Mutations in a minibinder designed against arabinose 5-phosphate isomerase KdsD

The starting design is a 76-residue minibinder that lays its second and third helices against a largely helical surface of KdsD, an arabinose 5-phosphate isomerase from Betaproteobacteria. All structures and binding outcomes are computed, and none has been checked by experiment.

Target sequence, possibly a single domain: MSTVKHCLDRKPKTIVSVPPHDKVVKALELMRDKRVRSILVLEDEKLVGIVSQGDCAIKVLLPGANAAETSIESVMTRKLITVKLEDTLESCMATMVKLHIRHLPVIDAGTVIGVVSIGDIVKEILSLQGNQIDFLETFIKGHEGN

Starting binder sequence: DDSSSSLSDEDAAALMSRLQRAAERASSSGGSSEDLKDFYRALKEVVDQMSDDEFDRFGEPIAKFAEIFLKLLRSQ

Modelled complex:
């Protein structure tokens, strides 16, 4: 059964992050430059939150606050669902569907080592089933009837 | 020509409709090998053509169809 480790091994190991005491303007610059809509907030390699474009719009722009003076920790989302390398992709997919989550940070020994998206998980699951589907069709047509 | 990297709403809806029909055929016919292969191909086409941004709208139903597909495949 395929695991989070199998999914991560196919991805670049670059993690885009900011520390919680940095200002929102830095998170926005990274979102622009890296073309991502959310960024992990790490303190000493520990995941303490996620800051998104939506957080910035609602919690900084809407009330007229200054992104250059607002700390990331004051606007970040702190309720996080994470997974481990040994978790199965099917369990991760079920969790993401149930909780309406599109990205899962991967934690190993207290450290963030990657992020998997719902697309990454579904793609990996389907790639593994392709060989089984081809075998099933060949086996049925080539073996079962004659 | 990068139409394959971004889908119109109509194209995305058509892909999801084809996926829905393939899932229904595979589920109702007892999961014949042809219907399972069609289901797999429909799932893979959707996943291959949708960007991460398009998964904001369709990722949850796609994951649900993937779960159905796995259940049918395991019953073989």
């Amino acid at each position: 059964m395929s695991t989070v480790k199998h999914c991560l091994d196919r991805k670049p190991k670059t993690i885009v992050s900011v520390p919680p005491h940095d200002k929102v303007v830095k998170a926005l610059e990274l979102m622009r430059d890296k073309r991502v809509r959310s960024i992990l907030v790490l303190e000493d390699e520990k995941l303490v939150g996620i800051v998104s474009q939506g957080d910035c719009a609602i919690k900084v722009l809407l009330p007229g606050a200054n992104a250059a003076e607002t700390s990331i920790e004051s606007v970040m989302t702190r309720k996080l669902i994470t997974v481990k390398l040994e978790d199965t992709l099917e369990s991760c997919m079920a969790t993401m569907v149930k909780l309406h989550i599109r990205h899962l940070p991967v934690i190993d020994a207290g450290t963030v080592i990657g992020v998997v998206s719902i697309g990454d998980i579904v793609k990996e699951i389907l790639s593994l089933q392709g060989n089984q589907i081809d075998f099933l069709e060949t086996f049925i047509k080539g073996h079962e009837g004659n | 020509d990068d139409s394959s990297s971004s889908l119109s709403d109509e194209d995305a809806a058509a892909l999801m409709s084809r996926l829905q029909r393939a899932a229904e055929r595979a589920s109702s016919s007892g999961g014949s090998s042809e219907d399972l292969k069609d289901f797999y191909r429909a799932l893979k086409e959707v996943v291959d053509q949708m960007s991460d941004d398009e998964f904001d709208r369709f990722g949850e139903p796609i994951a649900k169809f993937a779960e159905i597909f796995l259940k049918l495949l395991r019953s073989q």

On binder helix 2, Y40, L43 and V47 gather around target L126, and K37 forms a salt bridge with target E137. On helix 3, A63 and A66 face target M93, while F69, L70 and L73 line the target helix bearing I125, Q129 and I133. Binder D56 pairs with target R37 and R102, and binder R74 with target E90. Each mutant is compared with the parent sequence, meaning the best design up to that point.

With K44M, the parent sequence is predicted to be outperformed as a binder of the target. The helix 2 lysine only grazes target L126, whereas methionine rests against it. An uncharged, flexible side chain probably suits this leucine better, even though binder K37, V47 and Q76 lose contact with target I133, L126 and L136, respectively. K44M is carried forward.

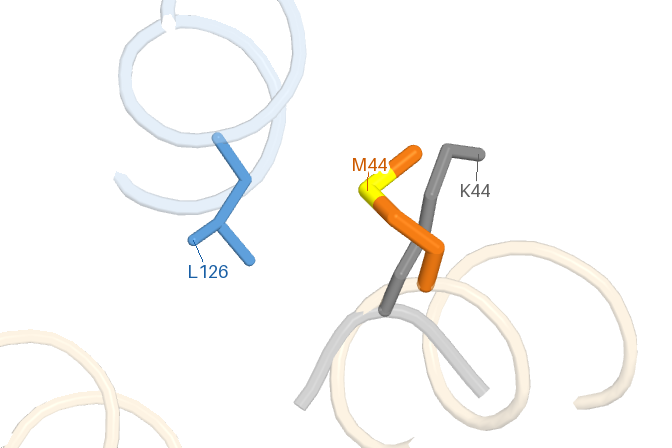
K44M beside target L126, with the old side chain in gray, the new one in orange and the target in blue. Throughout, dashed lines are the polar contacts of just the one model drawn; only those that persist from model to model count as bonds in the text.

The G31D/K37E/E67K mutant's affinity is estimated to be far below that of the parent sequence, and no reliable binding arrangement emerges. In the parent, loop residue G31 has no lasting target contact, K37 pairs with target E137, and E67 skims target M93, A94 and V97. Turning the salt bridge into a meeting of like charges is a plausible cause, but the three mutations cannot be separated. None is kept.

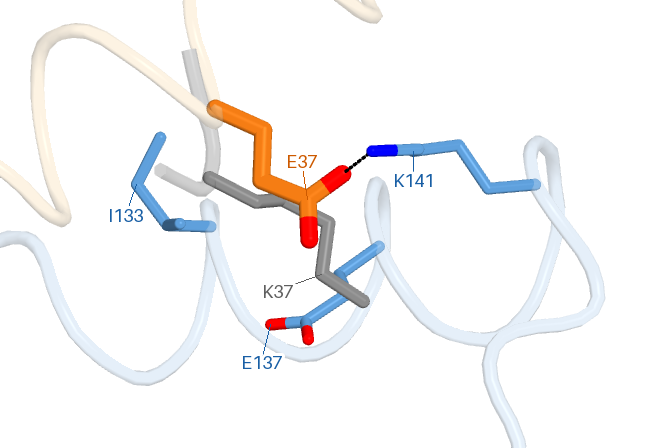
K37E with target I133, E137 and K141.

The effect of E67M is a tighter predicted hold on the target. In place of the glutamate's glancing contact, methionine settles against target M93, A94 and V97. All three are nonpolar, so the gain likely comes from covering them with a side chain that has no charge to bury. Elsewhere, binder K37 regains target I133 and binder L73 slips off target Q129. E67M joins the parent sequence.

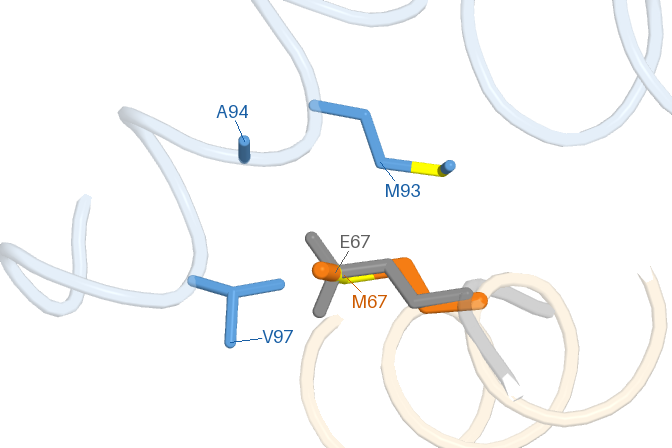
E67M with target M93, A94 and V97.

If D56K/R57Y/R74W is introduced, the parent sequence is expected to remain much the better binder. D56, by now only lightly touching target R102 and its surroundings, becomes a lysine pressed against target R37 and R102, a positive charge among positive charges. Y57 removes the repulsion between binder R57 and target R37 but finds no stable contact, and W74 gives up the salt bridge to target E90. Binder D52 also loses its bridge to target K123, and Y40 loosens from target Q129 and G130. Poorer charge matching probably contributes, though no single mutation can be blamed, and the set is dropped.

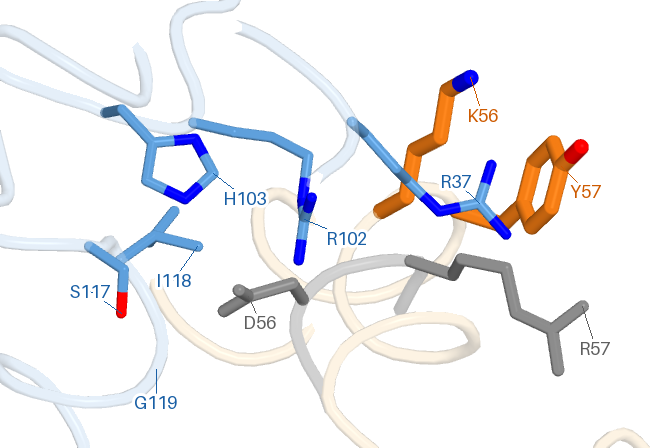
D56K and R57Y near target R37, R102, H103 and G119.

For S33P/K37V/A66L, estimated affinity is higher than that of the parent sequence. Early in helix 2, proline adds target F139 to the I140 contact made by serine. V37 still touches target E137 but gives up the salt bridge and the I133 contact. On helix 3, leucine fits against target M93, V122 and I125, where alanine scarcely reached the surface. Binder E34 and L36 also engage target I140 and L136, while Y40 loses its hydrogen bonds to the target backbone. Added nonpolar contact appears to outweigh the polar losses. The credit belongs to the set, and all three are carried forward.

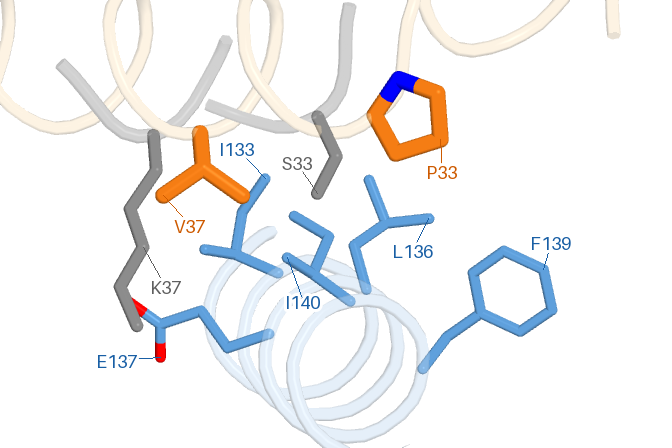
K37V and S33P along target I133, L136, E137, F139 and I140.

S3N leaves the predicted hold neither tighter nor looser. Position 3 lies in the binder's N-terminal loop, where neither of these small polar residues keeps contact with the target. The serine stays.

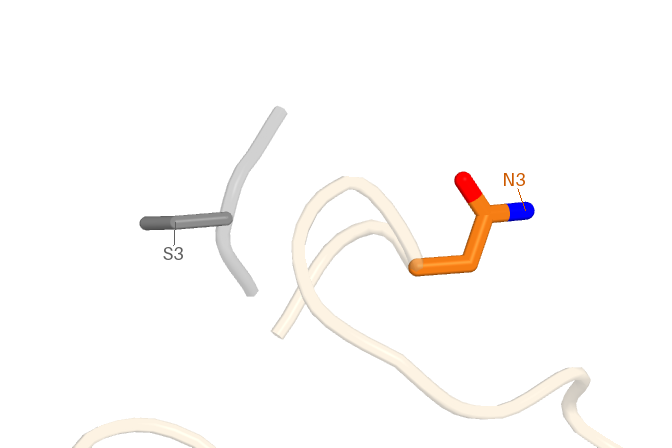
S3N, with the old binder laid onto the new pose and no target residue close enough to draw.

With S5P, the parent sequence is predicted to be roughly matched. Proline restricts the backbone of the same loop, but like serine it makes no lasting target contact, and it is not adopted.

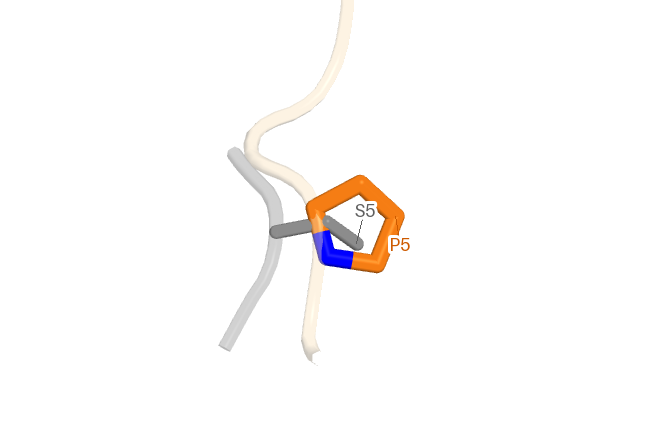
S5P, with no target residue near enough to show.

The S51R mutant's affinity is estimated to be close to that of the parent sequence. In the loop between helices 2 and 3, the longer, charged arginine finds no more of a target partner than serine does. The parent is unchanged.

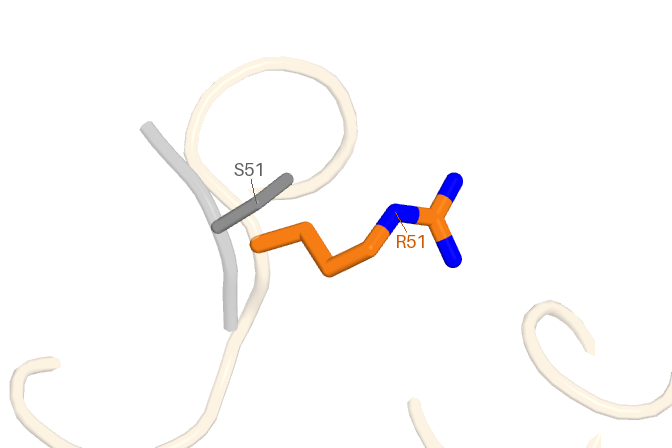
S51R, with no target residue within drawing range.

S27E has little effect on the computed hold. This helix 1 position does not engage the target before or after, so the added negative charge presumably faces solvent. It is not kept.

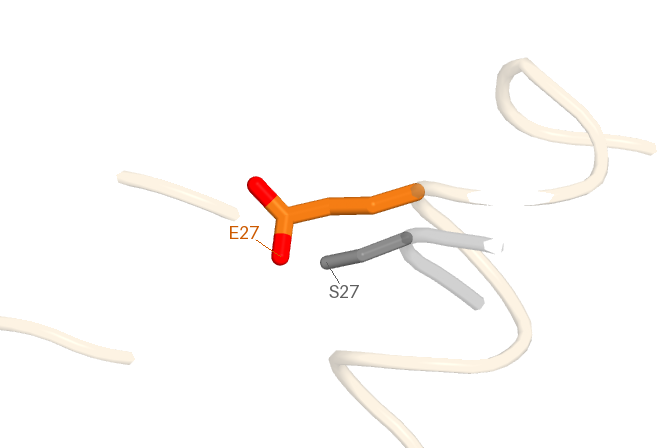
S27E, with no target residue close enough to appear.

If E34D/I62V/A63S is applied, the parent sequence is predicted to be the better binder. Each of D34 and V62 behaves much like its predecessor, the first touching target I140 and the second just brushing target V122. S63 keeps target M93 but loses the alanine's contact with I118, and its hydroxyl may sit poorly on this nonpolar patch. Gains elsewhere, including a salt bridge from binder D1 to target R35, evidently do not compensate. The cause is not isolated, and the mutant is set aside.

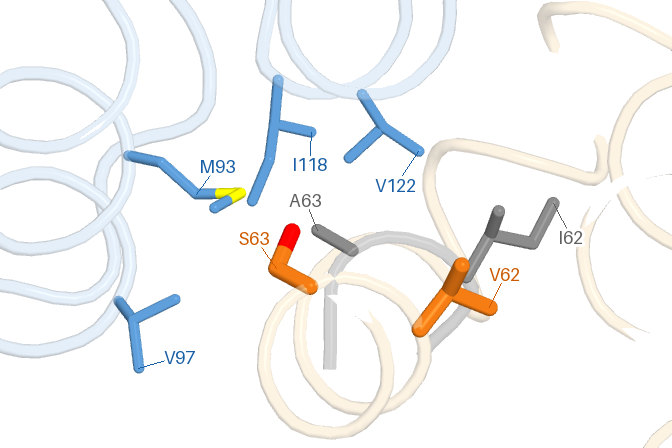
A63S and I62V with target M93, V97, I118 and V122.

For E34D alone, estimated affinity is near that of the parent sequence. The shorter acid keeps target I140 and no longer sits close to the like charge of target E144, but without evident benefit, so E34 stays. This suggests that the preceding loss comes from I62V, A63S or the combination.

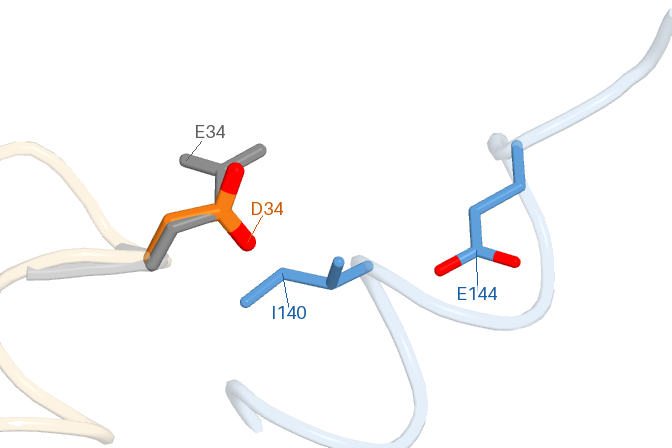
E34D with target I140 and E144.

F55I makes the modelled hold neither firmer nor weaker. The helix 3 phenylalanine covers target G119, V122 and K123, while the smaller isoleucine only skims G119 and K123. Binder I62 now meets target V122, which may offset the lost ring. F55 is retained.

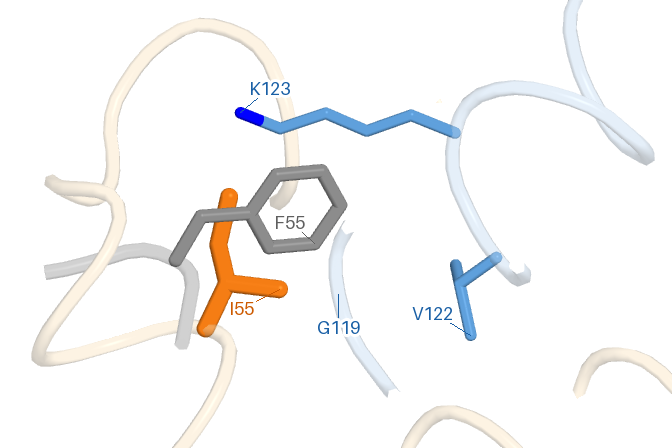
F55I with target G119, V122 and K123.

With E10G, the mutant and the parent sequence are expected to bind about equally well. Glycine removes a charge and tends to destabilize helices, but this helix 1 position has no persistent target contact in either form. The mutation is not adopted.

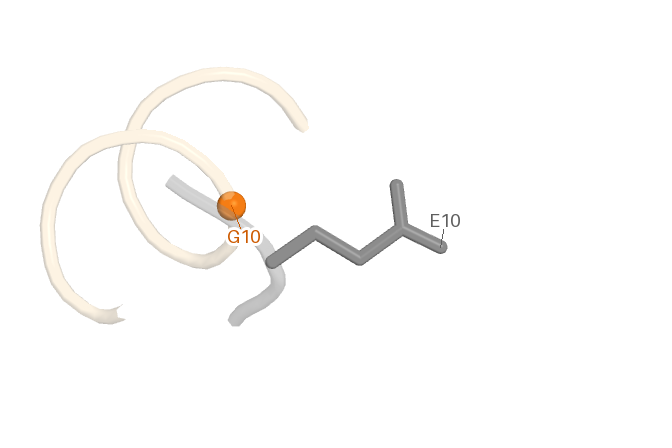
E10G, with no target residue near enough to draw.

The P33A mutant's affinity is estimated to be similar to that of the parent sequence. Alanine keeps target I140 and trades F139 for L136, while binder L73 regains target Q129. The proline ring thus seems dispensable when another small nonpolar residue takes its place. P33 remains.

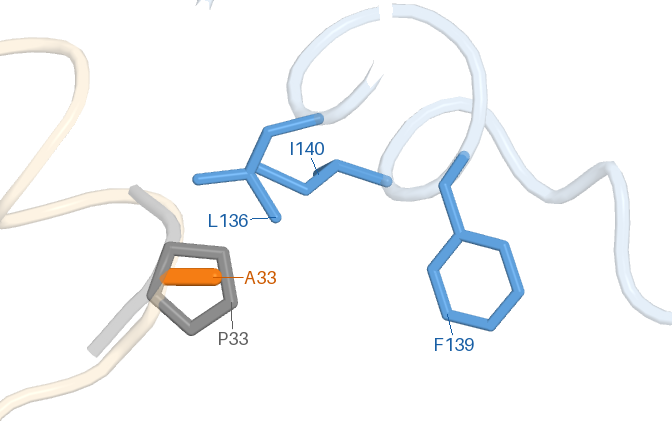
P33A with target L136, F139 and I140.

The effect of E34P/L36N/L66M is a far looser predicted hold, with no dependable model of the complex. In the parent, E34 touches target I140, L36 touches L136, and L66 sits against M93, V122 and I125. A second consecutive proline could distort helix 2, asparagine puts a polar group at a nonpolar contact, and methionine may fit differently from leucine. Their shares are unknown, and all are discarded.

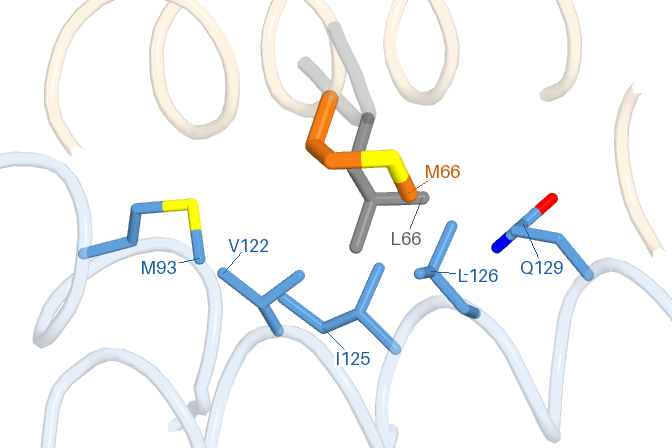
L66M with target M93, V122, I125, L126 and Q129.

If L36Y is made, the parent sequence is expected to stay the better binder. Tyrosine loses the leucine's contact with target L136 and only grazes I133, although binder L66 picks up target L126. The bulky, rigid ring may be hard to accommodate at this point on helix 2. L36 is kept.

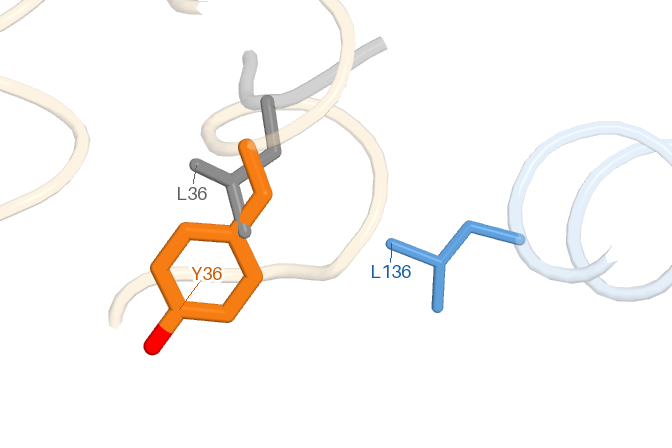
L36Y beside target L136.

For L73I, estimated affinity is about that of the parent sequence. Near the end of helix 3, both isomers lie against target Q132, so the position of the branch seems to matter little. The leucine stays.

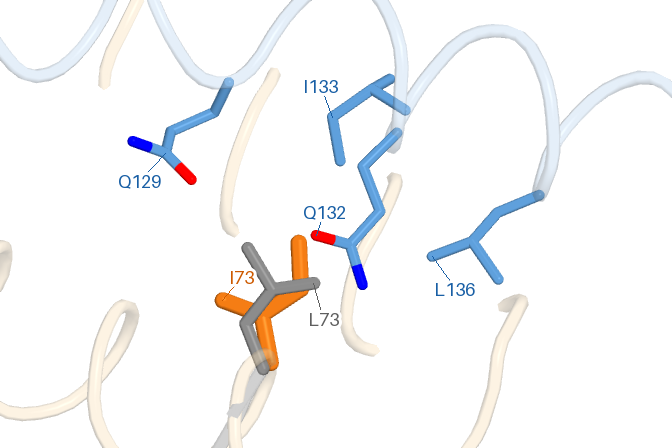
L73I with target Q129, Q132, I133 and L136.

D56E/F69L/L73P greatly loosens the predicted hold, and the binder cannot be placed with any certainty. In the parent, D56 hydrogen-bonds to the backbone of target G119, F69 covers target Q129 and I133, and L73 meets Q132. A longer acid could miss that bond, leucine offers less surface than phenylalanine, and proline could break the end of helix 3. These possibilities remain unresolved, and the mutant is rejected.

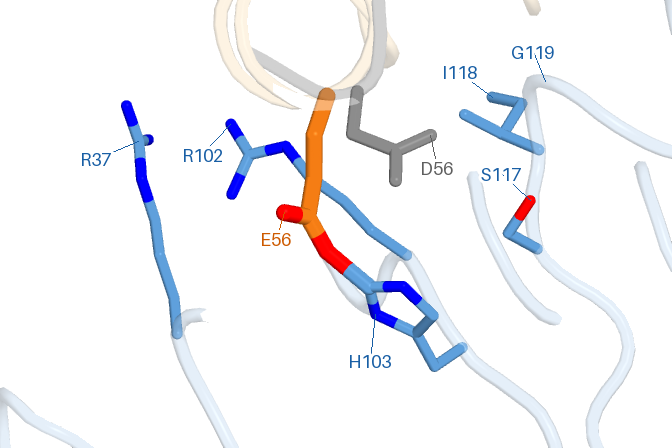
D56E with target R37, R102, H103, S117, I118 and G119.

With L36M, the parent sequence is predicted to be matched. Methionine makes only light contact with target I133 and L136, so a snug fit to L136 does not appear essential. Lost contact alone therefore does not explain the tyrosine result, and shape or polarity may matter more. L36M is not carried forward.

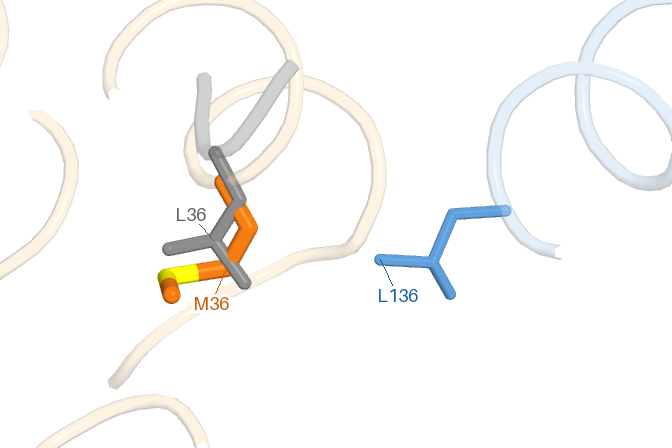
L36M beside target L136.

The best design overall is S33P/K37V/K44M/A66L/E67M. It is predicted to bind far better than the starting design, and its interface is modelled with confidence.

Final binder sequence: DDSSSSLSDEDAAALMSRLQRAAERASSSGGSPEDLVDFYRALMEVVDQMSDDEFDRFGEPIAKFLMIFLKLLRSQ

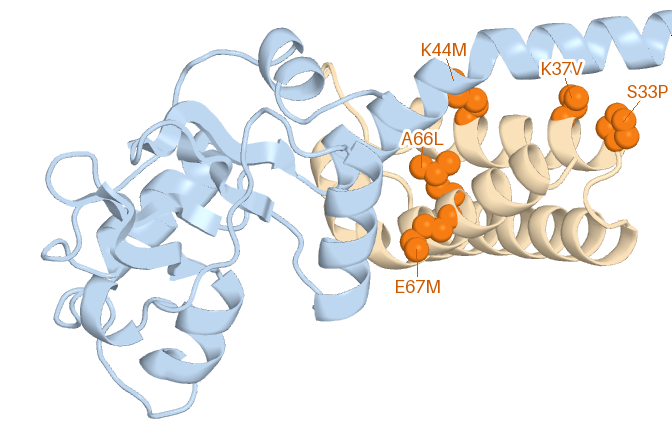
The whole final complex, with the target in pale blue, the binder in pale orange and the side chains that differ from the start as orange spheres.

The predictions favor nonpolar coverage of this target by binder helices 2 and 3. The clearest preferences are for methionine over a charged residue at position 44, against target L126, and at position 67, against target A94 and V97. Leucine at 66 covers target M93, V122 and I125, and belongs to a favored set that also puts small nonpolar residues at 33 and 37. Binder Y40, L43, A63, F69 and L70 complete the modelled core. Positions 36, 55 and 73 accept methionine, isoleucine and isoleucine, respectively, while the single mutations tried in helix 1 and the loops make little difference.

Around that core, the favored design matches charges, pairing binder R41 with target E137, D52 with K123, and R74 with E90. Binder D56 and E60 hydrogen-bond to the target G119 backbone and H100. The predictions argue against tyrosine at 36. Less certainly, because the evidence comes from combined mutations, they discourage an acid at 37, lysine at 56 or 67, loss of R74, polar residues at 36 or 63, shortening I62, and proline at 34 or 73.